Student: The target is a DUF1413 domain-containing protein from Staphylococcus, possibly just one domain of it.

Its sequence is: MIKLNQVIKEALKKKTGDRFEIKELFNSDDWEKETPQHRKDLGKEFVDYVENSKDFNLIYRKSDNHKVYERL

The starting binder is this nanobody: QVQLQESGGGLVQAGGSLRLSCAASGNIESINRRGWYRQAPGKEREFVAAINNNGITRYADSVKGRFTISRDNAKNTVYLQMNSLKPEDTAVYYCASNGFAYWGQGTQVTVSS

Predicted starting complex, target first:
Amino acid sequence: MIKLNQVIKEALKKKTGDRFEIKELFNSDDWEKETPQHRKDLGKEFVDYVENSKDFNLIYRKSDNHKVYERL
Amino acid sequence: QVQLQESGGGLVQAGGSLRLSCAASGNIESINRRGWYRQAPGKEREFVAAINNNGITRYADSVKGRFTISRDNAKNTVYLQMNSLKPEDTAVYYCASNGFAYWGQGTQVTVSS
Repeated sequence: MIKLNQVIKEALKKKTGDRFEIKELFNSDDWEKETPQHRKDLGKEFVDYVENSKDFNLIYRKSDNHKVYERL
Repeated sequence: QVQLQESGGGLVQAGGSLRLSCAASGNIESINRRGWYRQAPGKEREFVAAINNNGITRYADSVKGRFTISRDNAKNTVYLQMNSLKPEDTAVYYCASNGFAYWGQGTQVTVSS
């Protein structure tokens, strides 16, 4: 089960200026093994982290509700 | 629940200034970050500026040096001071909070050349 600290660790590997969605940080097989609810929970947890962090910015939400972040 | 209300949009000539306001009501204790986003016709909504409860600010590169975000905690209001406006700043400006859970209705900014 993917945890928030793993999301943060993978996101920190992005270069300054890179944009990403959480699902892009993981192998698609590993991501698809998570339940829809767990993916939603990770999304909420990561957003809360970003709002208090200097490492990332929340830049927009796609039409499918997936959030796009930027490495700072 | 949170309600966000934008105001201050309008028509202005290039080089001019406007100040947008985003007033919050309801469960304002849940708000940490408020951000401004804008969308021109036929384009994706894009980030403009944000401020959180600790006063950390962020700006899109396209607006740095021209736009300033600030907060008045007594009024639960975030401001976007927009100086040196350009025609490419023309868009509907939206205020968002709580990881995009809440949005205002938007306020139109039109910059004529």

Where is the site?

Tutor: It spans the target's helix around V47 and E51, a loop carrying S53 and K54, and the strand from F56 to R61. Both chains are numbered sequentially, without antibody numbering. All structures and binding effects here are computed, not measured.

Student: Take N32D+R33Y in CDR1. N32 hydrogen-bonds to target N52, while R33 lies against target E51 and bonds to N57 and the L58 backbone.

Tutor: Predicted affinity falls sharply, and no reliable pose emerges. Adding an acid and removing a base near target E51 may be unfavorable, but the mutations can't be separated.

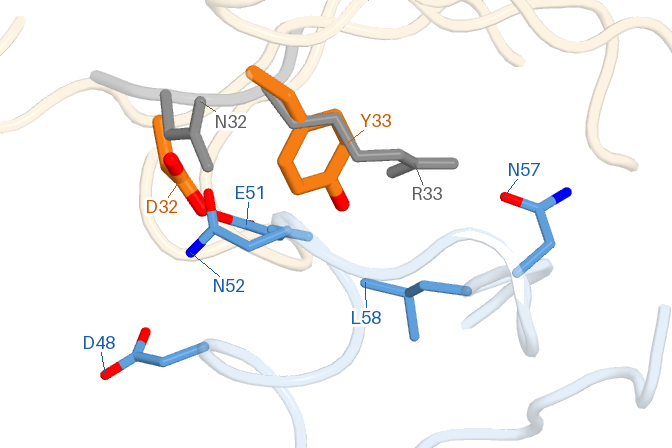
N32D+R33Y overlaid on the earlier pose near target E51, N52 and N57, with old side chains gray, new ones orange and target residues blue. The close-ups each come from a single predicted structure, whose polar contacts are dashed; the text counts only contacts that most of the models share.

Student: And N32E+R58P? Besides N32's bond, this replaces CDR2's R58, which bonds to the target's S53 backbone and touches K54, N57 and L72.

Tutor: A large predicted loss, with the pose uncertain. Proline lacks arginine's reach and hydrogen-bond donors, though the new acid could also be responsible.

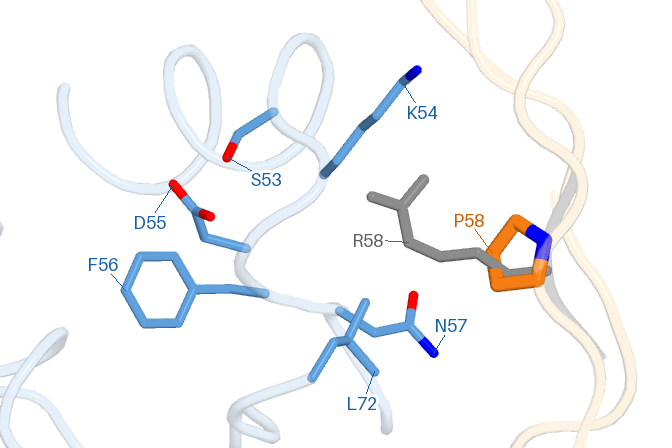
R58P overlaid on the earlier pose beside target S53, K54, N57 and L72.

Student: What about N98G in CDR3? N98 only grazes target E51.

Tutor: Predicted affinity falls, and the binder's placement is unclear. So faint a contact doesn't explain that; glycine may loosen the loop.

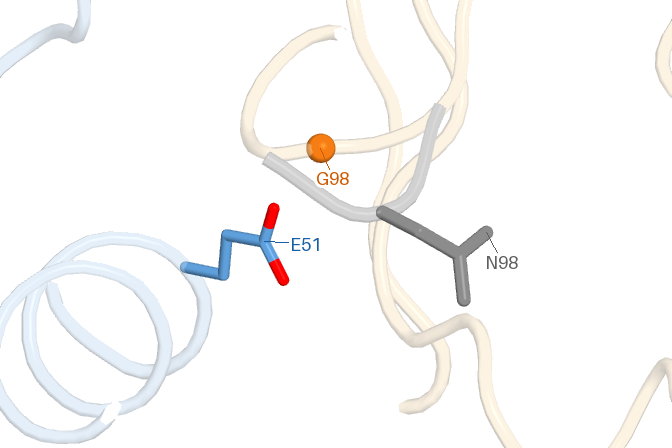
N98G near target E51.

Student: R33Q+R58K changes both arginines, one at the target's E51 and strand, the other at its loop.

Tutor: That brings a predicted gain and becomes the parent sequence. Q33 keeps only the packing on target E51, while K58 bonds to the backbones of target V50, S53 and F56. Lysine's compact charged tip probably suits that cluster of carbonyls, but neither mutation is tested alone.

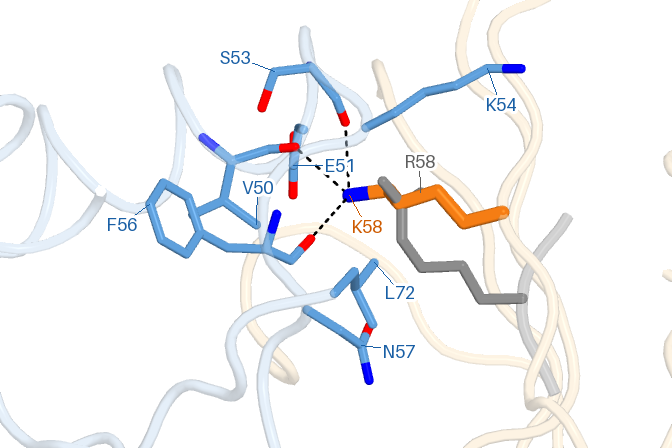
R58K among target V50, S53, K54 and F56.

Student: How does Q33R+G99R fare? Q33 rests on target E51, and CDR3's G99 bonds to it through the backbone.

Tutor: It gives a predicted loss. R99 forms salt bridges with target D48 and E51, and R33 regains its bond to target N57, but binder N32 and Y37 lose hydrogen bonds. Perhaps two long arginines crowd the same stretch of helix.

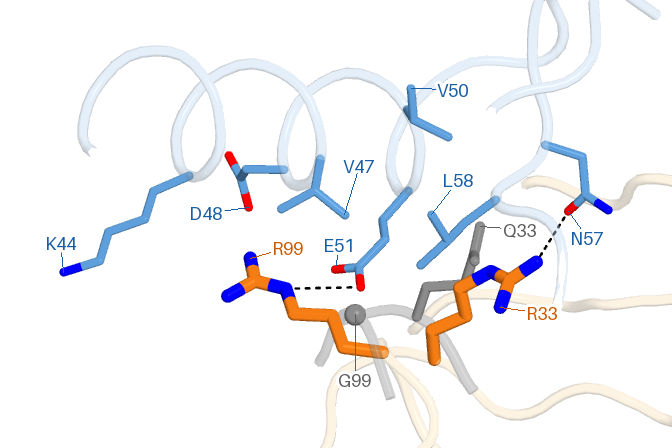
Q33R+G99R near target D48, E51 and N57.

Student: And G99Q alone, at that same backbone contact with target E51?

Tutor: Predicted affinity rises, so the mutation is kept. Q99 packs against target V47 and L58 and hydrogen-bonds to E51. It seems to fill space glycine leaves empty, with its stem on nonpolar residues and its amide at the acid.

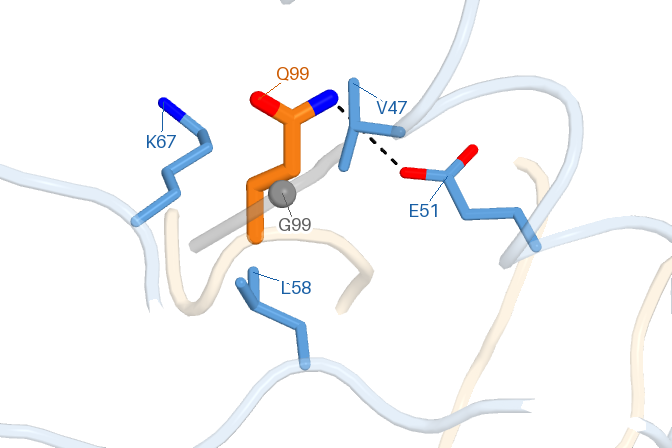
G99Q beside target V47, E51 and L58.

Student: Next is E29F+N32R in CDR1. E29 has no lasting target contact, and N32 now just brushes target E51 and N52.

Tutor: The prediction hardly moves, so the parent sequence stays. F29 finds no steady partner. R32 makes a salt bridge with target E51, but binder N98 loses its contacts with that residue, perhaps an even trade.

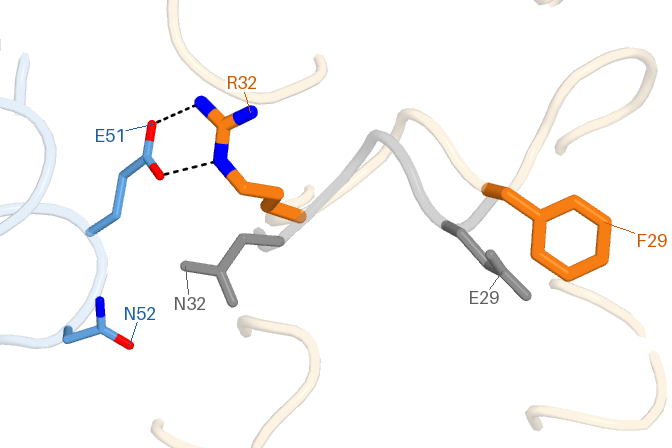
E29F+N32R near target E51 and N52.

Student: What does R34T do? This CDR1 arginine makes no consistent contact with the target.

Tutor: It yields a predicted gain and joins the parent sequence. T34 has no regular contact either. Binder Q99 gains packing on target E51, while binder N98 and T57 lose contacts. These shifts don't clearly explain the gain, which may be indirect.

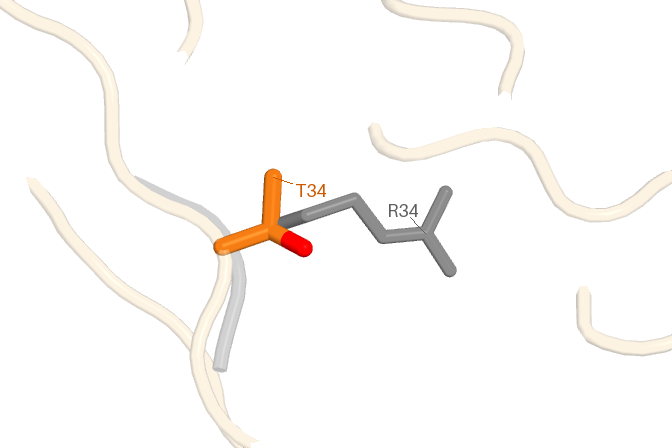
R34T, with no target residue close enough to draw.

Student: Now E29F+F100G. E29 is still without a partner, and CDR3's F100 lies on target L58, I59 and Y60.

Tutor: Predicted affinity drops steeply, with no dependable pose. E29F appears in the earlier neutral pair, so I suspect the missing ring.

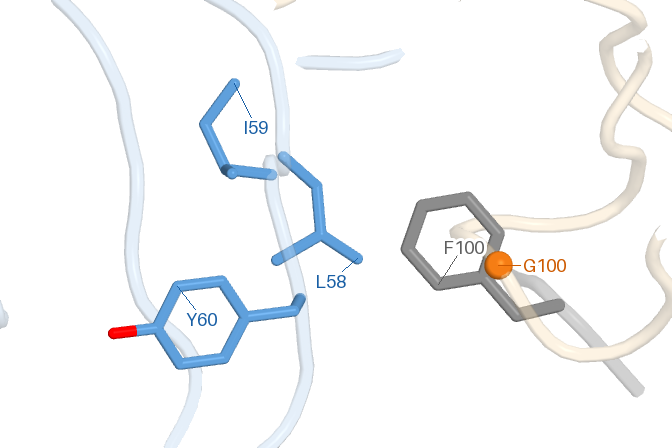
F100G beside target L58, I59 and Y60.

Student: And N32R+N98G? In this parent sequence N32 bonds to target N52, and N98 has no stable contact.

Tutor: The result is a predicted loss. R32 bridges to target D48 and E51, and G98 skims target R61, but binder Q99 loses its bond and packing at E51. Arginine may be displacing a useful partner, though glycine could contribute.

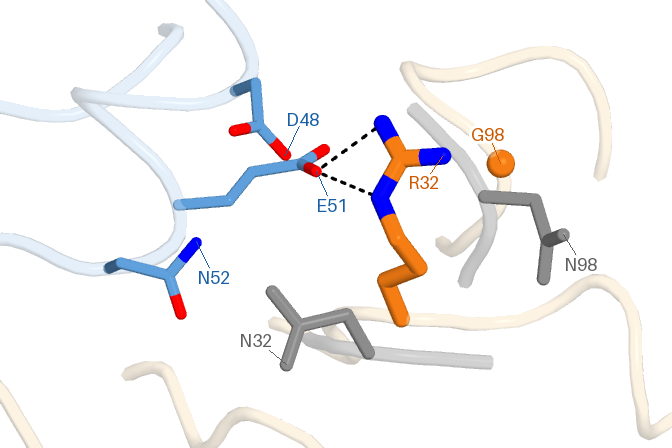
N32R+N98G near target D48, E51 and N52.

Student: What about F100G by itself, taking the ring off target L58, I59 and Y60?

Tutor: Predicted affinity plunges, and the pose is unresolved. This mutation suffices for a large loss, presumably because glycine leaves that largely hydrophobic patch uncovered.

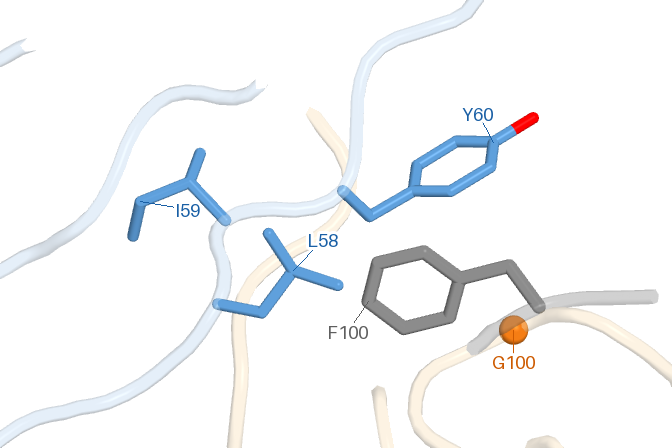
F100G overlaid on the earlier pose at target L58, I59 and Y60.

Student: And N32R alone, replacing the residue that bonds to target N52?

Tutor: Predicted affinity falls. R32 again forms a salt bridge with target E51, while binder Q99 loses its packing there. In every N32R mutant another binder residue gives up contact with E51, which suggests competition for that acid.

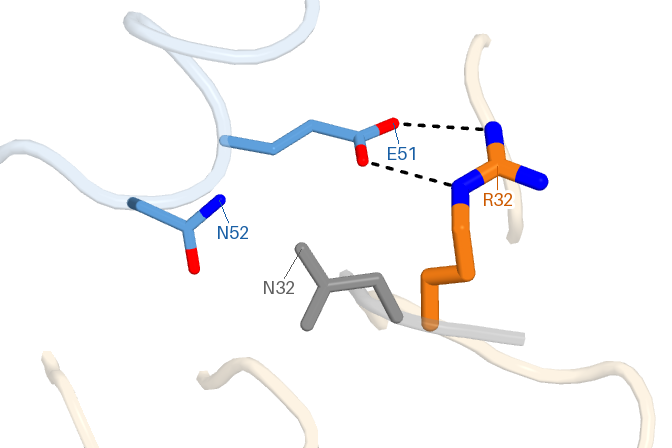
N32R beside target E51 and N52.

Student: F100G+A101E removes the ring from the target strand and changes the neighboring A101, which has no persistent contact.

Tutor: There is a heavy predicted loss and no trustworthy pose. F100G alone does the same, so all we learn about glutamate is that it offers no rescue.

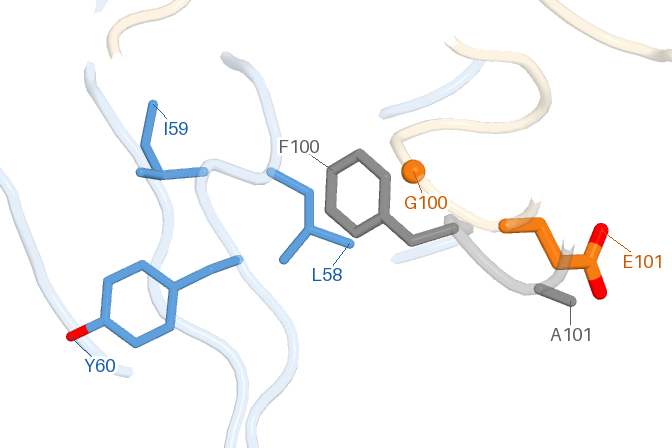
F100G+A101E near target L58, I59 and Y60.

Student: How about N54T+F100L? CDR2's N54 lightly touches target N52, and F100 covers target L58, I59 and Y60.

Tutor: A predicted gain makes this the new parent sequence. L100 keeps those contacts and adds target R61, while T54 has no steady contact. Binder Q33 and Y37 gain bonds to target N57, and binder N32 switches from target N52 to E51. An aromatic ring appears unnecessary, though the gain belongs to the pair.

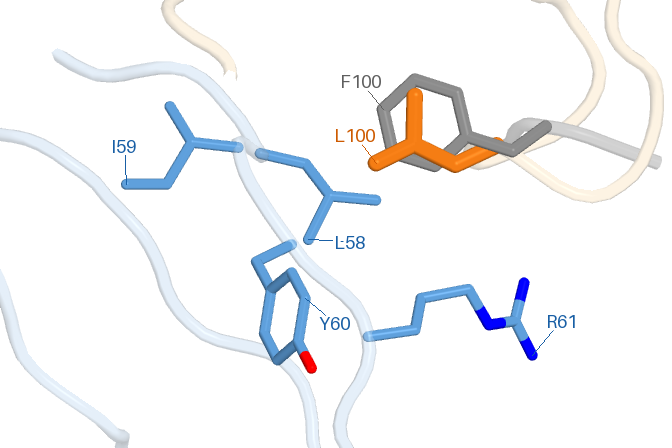
F100L against target L58, I59, Y60 and R61.

Student: Then L100I, where leucine spans target L58 through R61?

Tutor: Predicted affinity falls a long way. I100 touches only target L58, and new contacts elsewhere don't compensate. Isoleucine branches next to the backbone, while leucine and phenylalanine branch one carbon farther out, so shape probably matters as well as hydrophobicity.

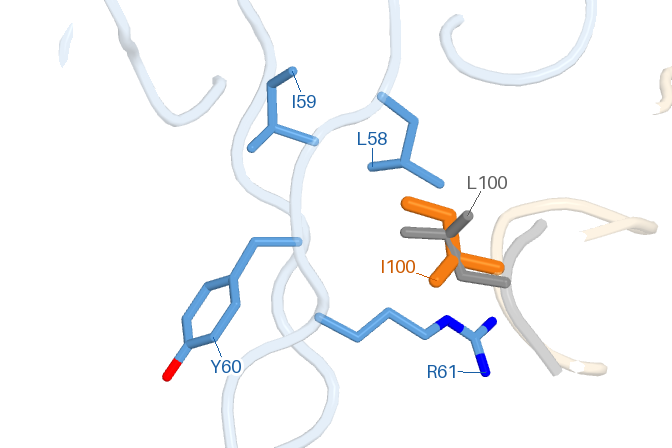
L100I beside target L58, I59, Y60 and R61.

Student: And Q99K? Q99 packs on target V47, E51 and L58, bonds to E51, and reaches R61 with a backbone hydrogen bond.

Tutor: Predicted affinity is essentially unchanged, so Q99 stays. K99 makes salt bridges with target D48 and E51 but leaves L58. The charge pairing may merely offset the lost packing.

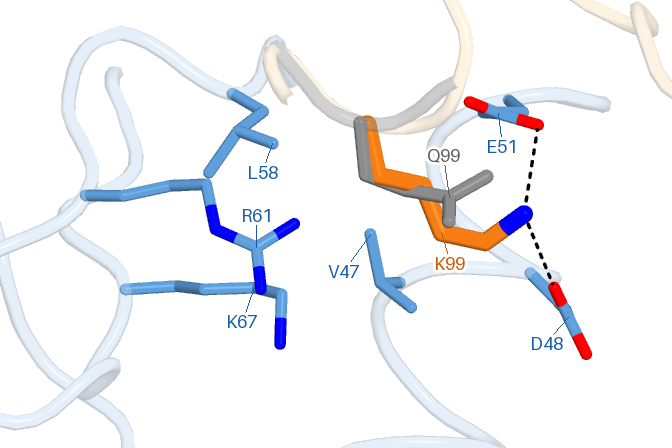
Q99K near target V47, D48, E51 and L58.

Student: Which design is best overall?

Tutor: The one carrying R33Q+R34T+N54T+R58K+G99Q+F100L, with a large predicted gain over the start and a confidently modelled interface.

Its sequence is: QVQLQESGGGLVQAGGSLRLSCAASGNIESINQTGWYRQAPGKEREFVAAINNTGITKYADSVKGRFTISRDNAKNTVYLQMNSLKPEDTAVYYCASNQLAYWGQGTQVTVSS

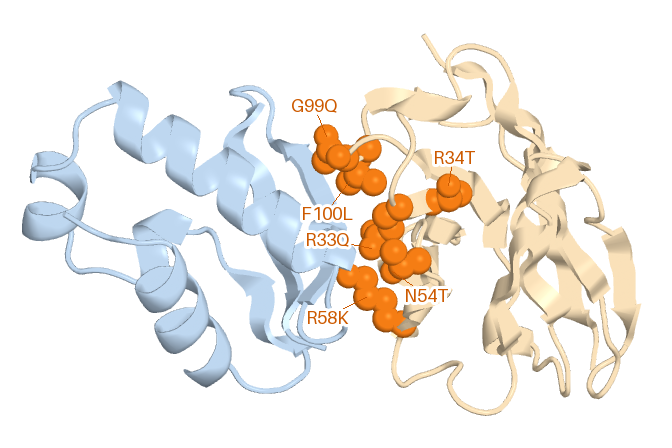
The final complex, with the target pale blue, the binder pale orange and changed side chains as orange spheres.

Student: So what does this target want from a binder?

Tutor: The predictions favor a well-shaped hydrophobic residue at binder position 100, leucine or phenylalanine, covering the target strand from L58 to Y60. At 99 they favor a long side chain with a polar tip, glutamine or lysine, lying on target V47 and meeting E51. The best design also uses K58 to bond to backbone groups around the target's loop, and Q33 to reach target E51 and N57, although those two are supported only as a pair.

Binder N32 and N52 add hydrogen bonds to the target's helix, framework Y37 and F47 meet its strand, and binder E44 pairs with target R19. Away from direct contact, threonine is preferred to arginine at binder position 34.

The predictions argue against glycine or isoleucine at binder position 100, glycine at 98 and arginine at 32. Acids at 32, tyrosine at 33 and proline at 58 are suspect, but appear only in pairs. Extra salt bridges to target D48 and E51 bring no predicted gain in these mutants, so preserve the packing and hydrogen bonds already there.